A tyrosine at the end of a strand, just ahead of a pair of glycines, was the landmark of this site on an FeS cluster biogenesis domain-containing protein from Bacillaceae. The binder was an antibody Fv. Every structure and every effect on binding described here came from a prediction model, not from the bench.

Target: MKLEISQEAAQWYKEELELQANQSLRLFVRYGGVGGLQPGFSLAVKPEQPKEPLTQTSKEEITFYIEEEDSWYFDGHDLTVKYDASLDEPSFDYNETA

Starting Fv: VH: EVQLVQSGGGLVKPGGSLRLSCAASGITIENYGFSWVRQAPGKGLEWVSVISVSGIILYADSVKGRFTISRDNSKNTLYLQMNSLRAEDTAVYYCARVLLNDEGTTSMDYWGQGTLVTVSS VL: DIQMTQSPSSLSASVGDRVTITCRASQSIEDYLNWYQQKPGKAPKLLIYAASNLQSGVPSRFSGSGSETEFTLTISSLHPDDFATYYCQQTWNANQLTFGQGTKVEIK

Predicted complex (target, then binder):
Amino acid sequence: MKLEISQEAAQWYKEELELQANQSLRLFVRYGGVGGLQPGFSLAVKPEQPKEPLTQTSKEEITFYIEEEDSWYFDGHDLTVKYDASLDEPSFDYNETA
Amino acid sequence: EVQLVQSGGGLVKPGGSLRLSCAASGITIENYGFSWVRQAPGKGLEWVSVISVSGIILYADSVKGRFTISRDNSKNTLYLQMNSLRAEDTAVYYCARVLLNDEGTTSMDYWGQGTLVTVSS
Amino acid sequence: DIQMTQSPSSLSASVGDRVTITCRASQSIEDYLNWYQQKPGKAPKLLIYAASNLQSGVPSRFSGSGSETEFTLTISSLHPDDFATYYCQQTWNANQLTFGQGTKVEIK
Repeated sequence: MKLEISQEAAQWYKEELELQANQSLRLFVRYGGVGGLQPGFSLAVKPEQPKEPLTQTSKEEITFYIEEEDSWYFDGHDLTVKYDASLDEPSFDYNETA
Repeated sequence: EVQLVQSGGGLVKPGGSLRLSCAASGITIENYGFSWVRQAPGKGLEWVSVISVSGIILYADSVKGRFTISRDNSKNTLYLQMNSLRAEDTAVYYCARVLLNDEGTTSMDYWGQGTLVTVSS
Repeated sequence: DIQMTQSPSSLSASVGDRVTITCRASQSIEDYLNWYQQKPGKAPKLLIYAASNLQSGVPSRFSGSGSETEFTLTISSLHPDDFATYYCQQTWNANQLTFGQGTKVEIK
């Protein structure tokens, strides 16, 4: 499973959450929301230090990562985090792993 | 009228097994998520397990590897298979429907009557 | 892990009193917070979902407020039927659907 994030999305998170250089942002699964990969679940974010990361990437001096305990959510998909200019917010693109 | 009728509890020795049942009426269980929640005597509520509408299964760390949640759509019944039981598993066990509500969050809106499980030598 | 801490652990009140119960999350959970009522020997009953939304069939004297880390359940005028234990629950972390430890409301 691969995690990618655009510079625009990373900058949005850095500004919106007032993140400092070298901080980590976890993408994790909540039980709720719509439009997620698994019905009834969706991704959310929080500043948190990694414990057992499944995958990570660095952009804008921030580490973005997913924990092993959330691996069940991705079920053979990679995640690309992009910026949706029309909604002025990040968007999550799930792509089957080749 | 929605009802969740539970059965299968009892007294068992440490290391033993039990299967709890939760029979639904008034709803079709395959259209919803369901959870098991337990309550040790005199204590608060503790989440045990959930099965989502799409069949995603999650467990509390304290029961992983020992408990198995499942459902039988033809019998409209939810199950909890409990193996390698320990004294700390002694509790009343509730089944509950997990609903994605109109605010886009989840809540447990219908509950069974509870089934007592006692694990004792 | 998300800890859910209720206060007080117990309280005594009279019929007609205004009762306030607090639930604090160890991290932000937005509005992914439910309140349940449980009477002795009975199953829990959902009162409030998404922090502030009254479940169908629940009396309007119950209300919920708060977001992020601090949440309040209020009973505007206590009825005899309201003597029970109240639990908050978060669903923000899908891997742990954690309940608070409970608040027991007793007759004075």

Numbering is sequential along each chain; binder residues carry VH or VL, and unprefixed residues are the target's. The tyrosine, Y31, was surrounded by both antibody chains. CDR-L3 ran along V29 to Y31, while CDR-H2 covered P39, F41 and W72. The starting Fv served as the first lead.

Binding with VH L58→F + VH V98→A was predicted to worsen greatly, and no reliable pose emerged. The leucine had rested on W72 and the valine on Y31. A ring may have crowded W72, or alanine left Y31 poorly supported; the pair could not be separated.

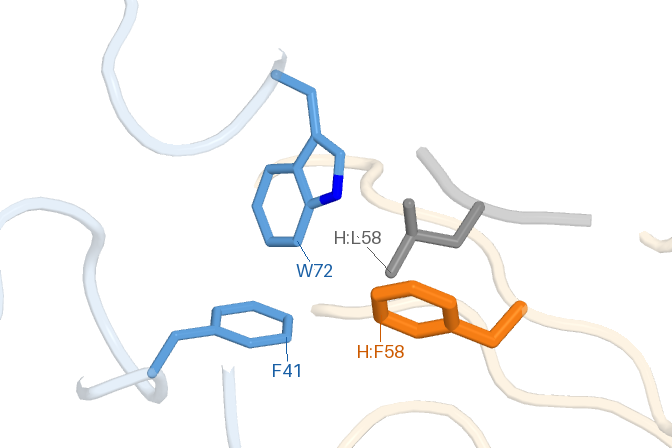
VH L58→F near F41 and W72, with the old side chain gray, the new one orange and target residues blue. In every panel, a dashed line is a polar contact in that particular model; some don't hold up in repeat predictions, and the text doesn't count them.

Following VL Y32→E, the Fv was expected to bind less tightly. This CDR-L1 tyrosine had hydrogen-bonded to R30 and lain against R30 and G32. Glutamate formed a salt bridge with R30, but the G32 contact and the bridge from VL E30 disappeared. Apparently it merely exchanged one ion pair for another while giving up an aromatic surface.

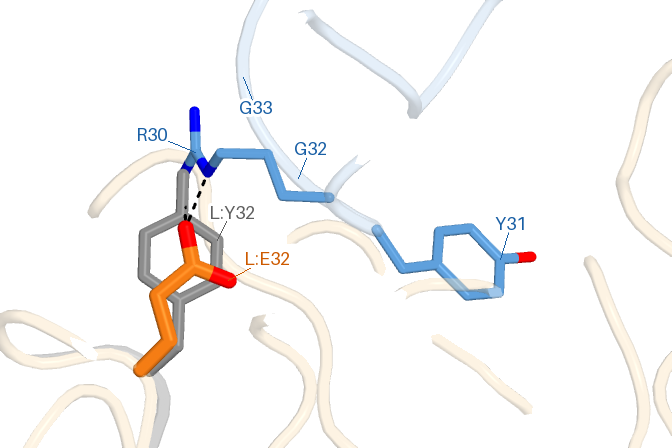
VL Y32→E beside R30, Y31, G32 and G33.

VH T106→I + VL N95→Y was likely a large setback. Isoleucine still touched Y31 but lacked the hydroxyl that had bonded to its backbone. The new tyrosine kept asparagine's hydrogen bonds to D70 and W72 and added one to the E69 backbone, yet VL Q27 left K46 and VL Y32 left G32. Either replacement could have been responsible.

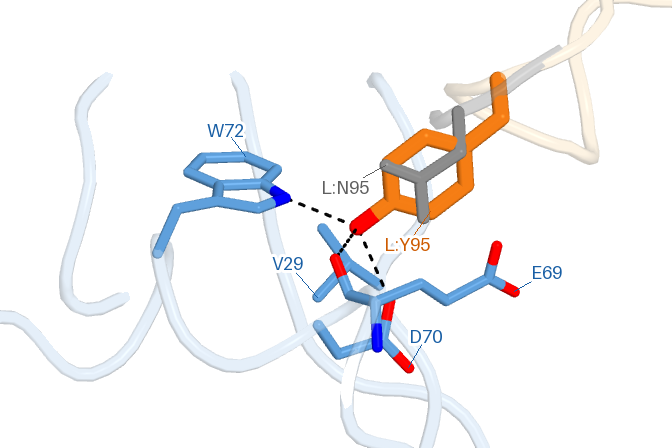
VL N95→Y among V29, E69, D70 and W72.

The VH T106→S + VL N95→L mutant was predicted to lose much of its affinity and could not be placed confidently. Serine retained a hydroxyl, whereas leucine could not reproduce the hydrogen bonds to D70 and W72, making it the chemically likelier culprit.

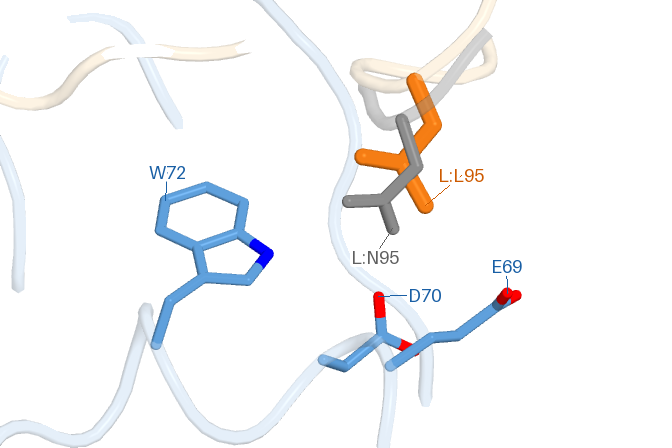
VL N95→L facing E69, D70 and W72.

For VL N93→L, computed affinity was far lower than the current lead's, with no trustworthy pose. The asparagine had only grazed V29 and E69, so lost contacts explained little. Perhaps a hydrophobic residue unsettled CDR-L3 here.

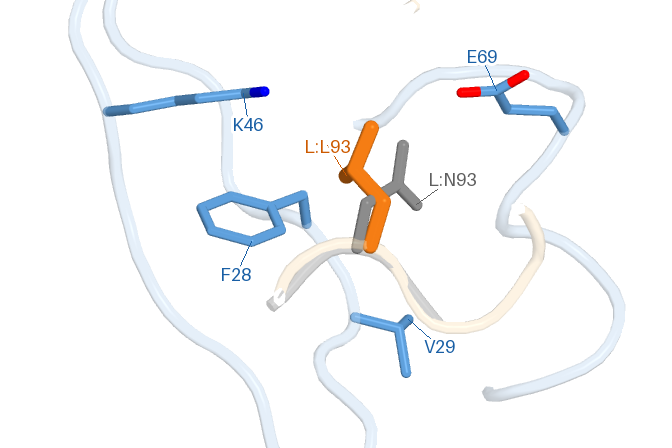
VL N93→L near F28, V29, K46 and E69.

Binding with VH S52→T was modelled as much worse, and the complex was again uncertain. Serine had sat against F41, possibly too closely to admit an extra methyl group.

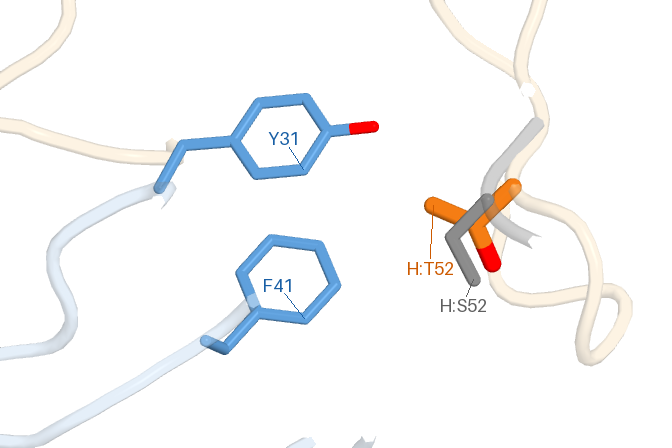
VH S52→T beside Y31 and F41.

Following VH G104→K + VL N95→S, the Fv was expected to bind far less tightly, without a dependable pose. The CDR-H3 glycine had made a main-chain hydrogen bond with G33, a close approach that any side chain might hinder. Serine may also have been too short to reach D70 and W72.

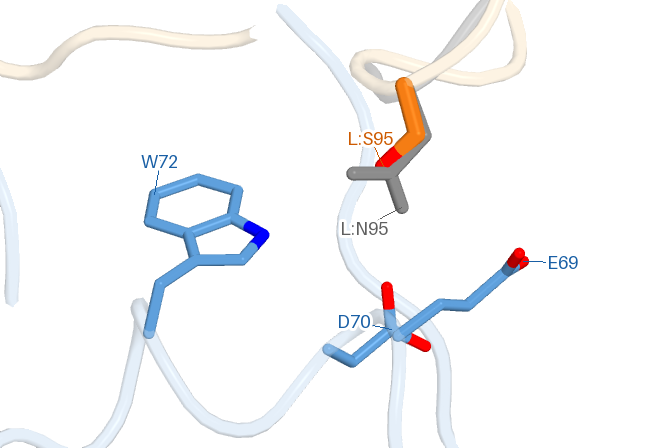
VL N95→S facing E69, D70 and W72.

VH G33→Y + VH V98→I was likely a severe setback, leaving no credible complex. The CDR-H1 glycine had brushed Y31 and the valine had packed against it. Both replacements added bulk around an already enclosed ring, so crowding was plausible.

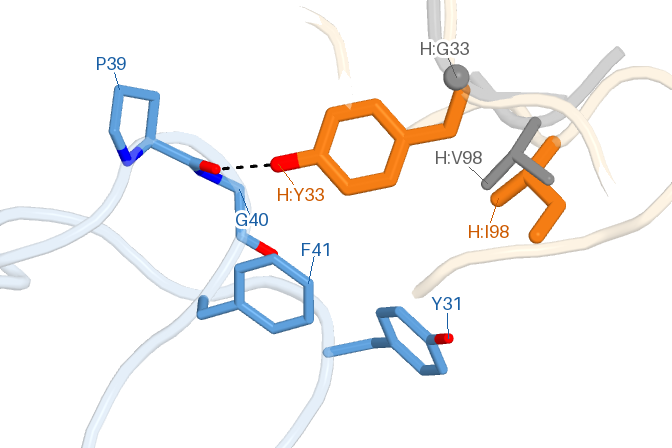
VH G33→Y + VH V98→I around Y31, P39, G40 and F41.

The VH G104→E + VL A94→D mutant was predicted to lose affinity heavily, and its placement was unresolved. The alanine had bonded to the V29 backbone while nestling among V29, R30, Y31, F41 and W72. Burying a carboxylate there would probably be costly, although the glycine's removal could also have mattered.

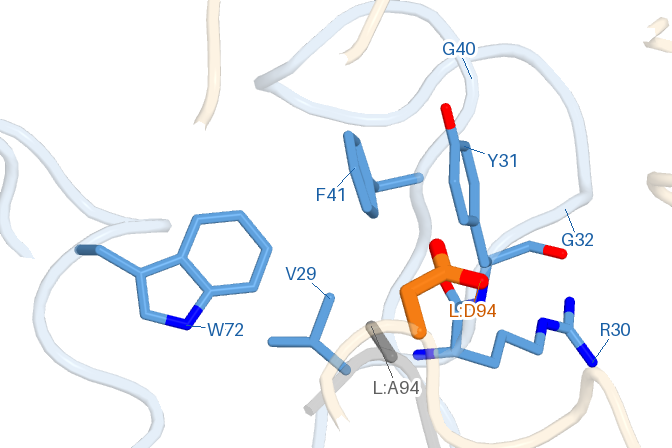
VL A94→D, overlaid on the earlier design's pose, among V29, R30, Y31, G32, G40, F41 and W72.

For VL Y32→W, computed affinity was higher, and this mutant became the current lead. Tryptophan kept the packing on R30 and G32 and extended it to Y31, although tyrosine's hydrogen bond and the VL E30 salt bridge to R30 were lost. Taken with the glutamate result, this suggested that a broad ring mattered more here than polar pairing.

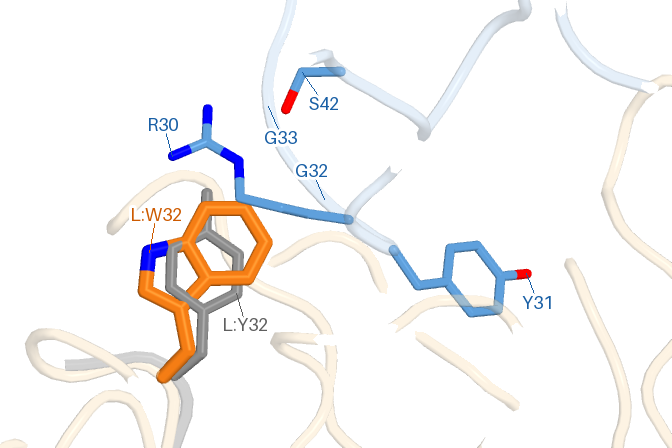
VL Y32→W against R30, Y31, G32, G33 and S42.

Binding with VH T106→S was predicted to hold, and the lead was unchanged. Serine preserved both the packing on Y31 and the bond to its backbone, so threonine's methyl seemed dispensable. That pointed further toward VL N95→L as the trouble in the earlier pairing.

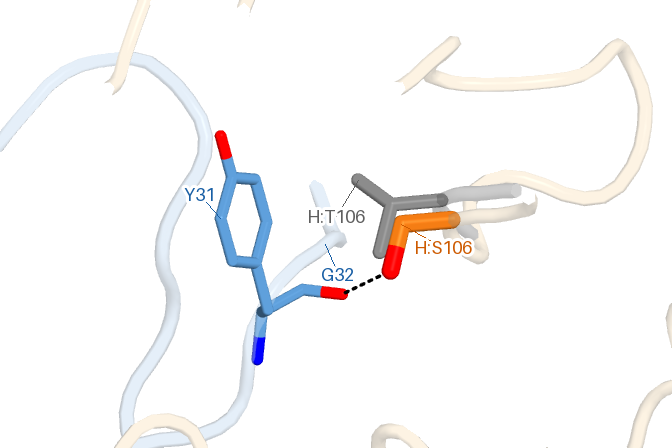
VH T106→S beside Y31 and G32.

Following VL W92→Y + VL Q96→S, the Fv was expected to bind more tightly, and both were carried forward. Tyrosine stayed on F28 and R30 without reaching A44 as tryptophan had, and VL E30 regained its salt bridge to R30. Neither residue at VL 96 touched the target consistently. The smaller ring may have let R30 settle better, but an indirect effect of the serine remained possible.

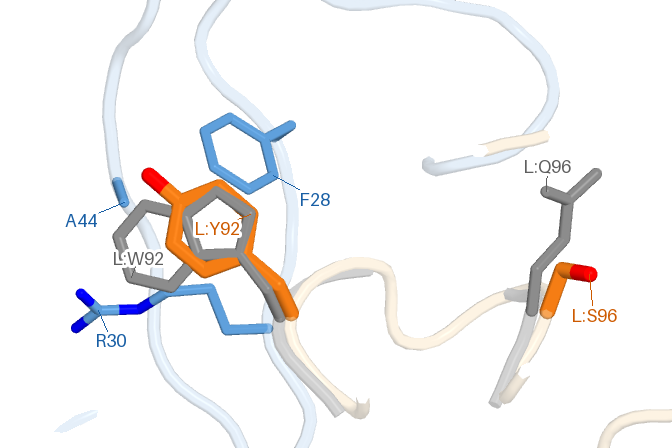
VL W92→Y + VL Q96→S, shown with F28, R30 and A44.

VH L100→Q + VL A94→P was likely a setback. Glutamine kept leucine's contact with G32 and added a hydrogen bond to the G33 backbone. Proline filled alanine's pocket but, having no amide hydrogen, lost the main-chain bond to V29; the one between VL T91 and Y31 went too. Broken backbone pairing was the likeliest explanation, though proline was not tested alone.

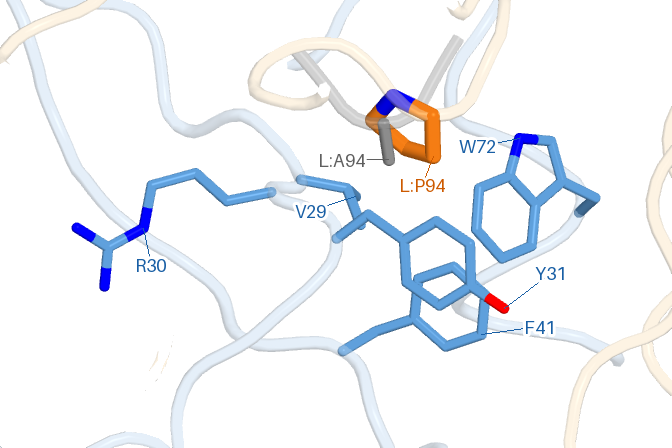
VL A94→P among V29, R30, Y31, F41 and W72.

The VH S54→L mutant was predicted to lose a great deal of affinity. Leucine touched P39 just as serine had, so the contacts did not account for the drop. The tip of CDR-H2 may simply have accommodated bulk poorly.

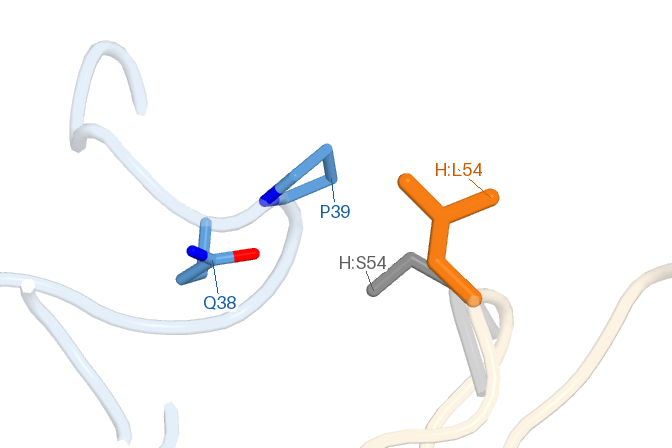
VH S54→L beside Q38 and P39.

For VH S52→N + VL E30→D, computed affinity was far lower. Asparagine remained on F41 and bonded to the P39 backbone, and its CDR-H2 neighbours gained contacts with Q38, P39 and F41. The shorter aspartate, however, no longer reached R30. Since an earlier lead had managed without that bridge, and threonine had fared badly at VH 52, enlarging the serine was also suspect.

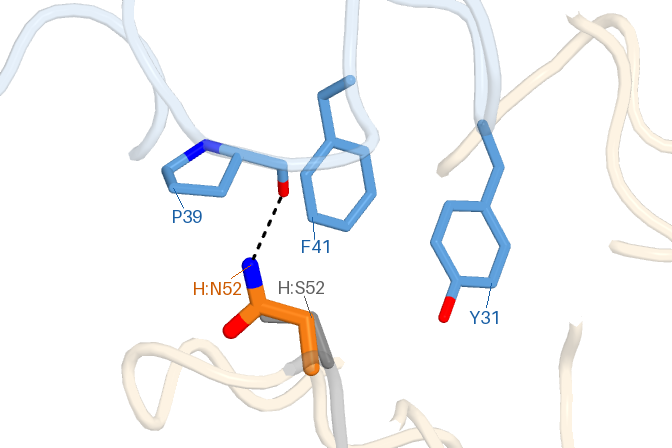
VH S52→N near Y31, P39 and F41.

Binding with VH S54→G + VH T106→S was predicted to improve, and the pair entered the current lead. Glycine drew back to a glancing contact with P39, while VH V53 settled onto P39 and VH I56 onto Q38. VH S106 kept its bond to the Y31 backbone, and VH L100 moved from G32 to Y31. Because that serine had been neutral alone in an earlier lead, the glycine probably contributed more, perhaps by relaxing the loop.

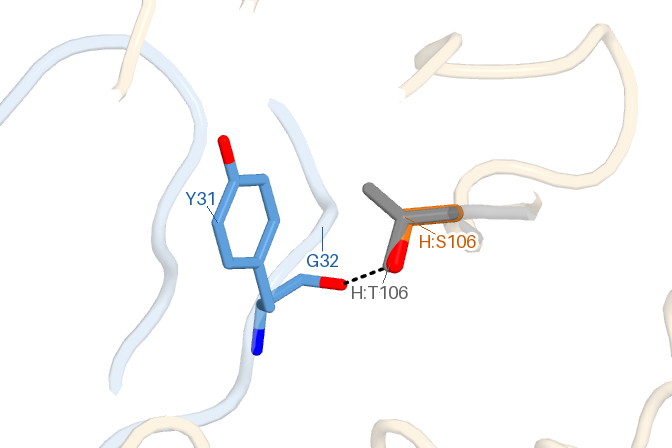
VH T106→S next to Y31 and G32.

Following VL Y92→F, the Fv was expected to bind about as tightly as the current lead, which was retained. Phenylalanine lay on F28 and R30 as tyrosine had, suggesting that the hydroxyl added little.

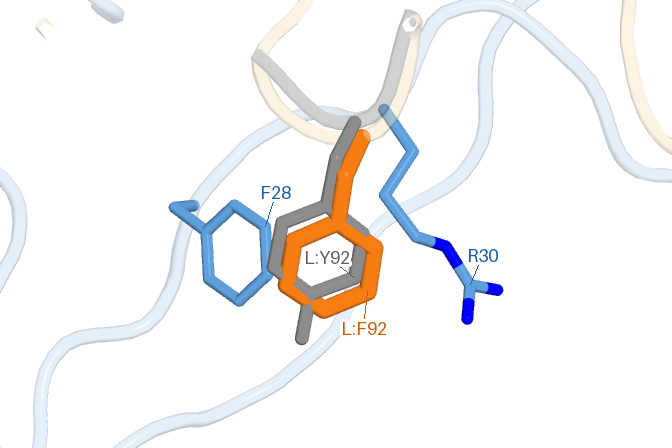
VL Y92→F against F28 and R30.

VL N93→E was likely a wash and was not kept. Where asparagine had barely reached V29, glutamate packed on F28 and formed salt bridges with R26 and K46. It also approached E48, and that repulsion, with the cost of shedding water, may have cancelled the gain.

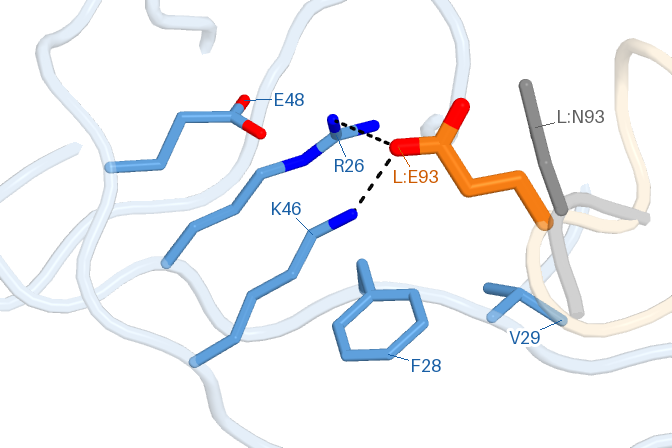
VL N93→E among R26, F28, V29, K46 and E48.

The best design overall therefore carried VH S54→G + VH T106→S + VL Y32→W + VL W92→Y + VL Q96→S. It was predicted to bind far better than the start, with a confidently modelled interface.

Final Fv: VH: EVQLVQSGGGLVKPGGSLRLSCAASGITIENYGFSWVRQAPGKGLEWVSVISVGGIILYADSVKGRFTISRDNSKNTLYLQMNSLRAEDTAVYYCARVLLNDEGTSSMDYWGQGTLVTVSS VL: DIQMTQSPSSLSASVGDRVTITCRASQSIEDWLNWYQQKPGKAPKLLIYAASNLQSGVPSRFSGSGSETEFTLTISSLHPDDFATYYCQQTYNANSLTFGQGTKVEIK

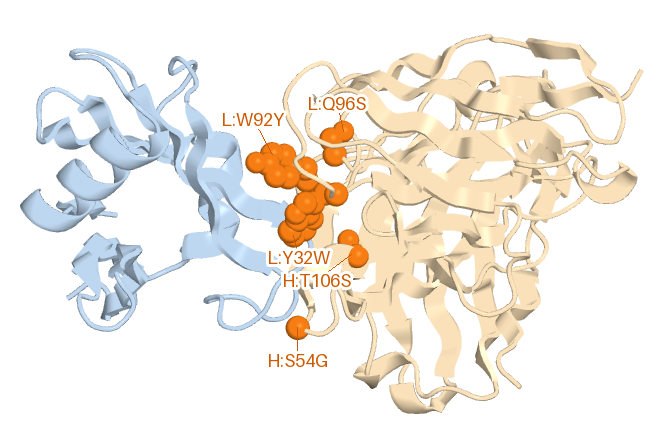
The whole final complex, with the target pale blue, the Fv pale orange and side chains that differ from the start as orange spheres.

For this target, the predictions favored a close enclosure of Y31 by VH V50, VH V98, VH L100 and VL L97, with serine or threonine at VH 106 bonding to its backbone. They favored intact main-chain pairing, from VL A94 to V29, VL T91 to Y31 and VH G104 to G33. Around R30 they preferred tryptophan at VL 32 and tyrosine or phenylalanine at VL 92, with VL E30 supplying the counter-charge. Near P39 and F41, small residues did best, namely serine at VH 52 and glycine at VH 54, while VH I56 and VH L58 covered W72 and VL N95 hydrogen-bonded to D70 and W72.

They disfavored bulk at VH 52 or VH 54, glutamate at VL 32 and leucine at VL 93. On the weaker evidence of paired replacements, they also argued against aspartate or proline at VL 94 and against altering VH V98, VH G104 or VL N95. Extra salt bridges and hydrogen bonds were not, by themselves, enough to raise predicted affinity.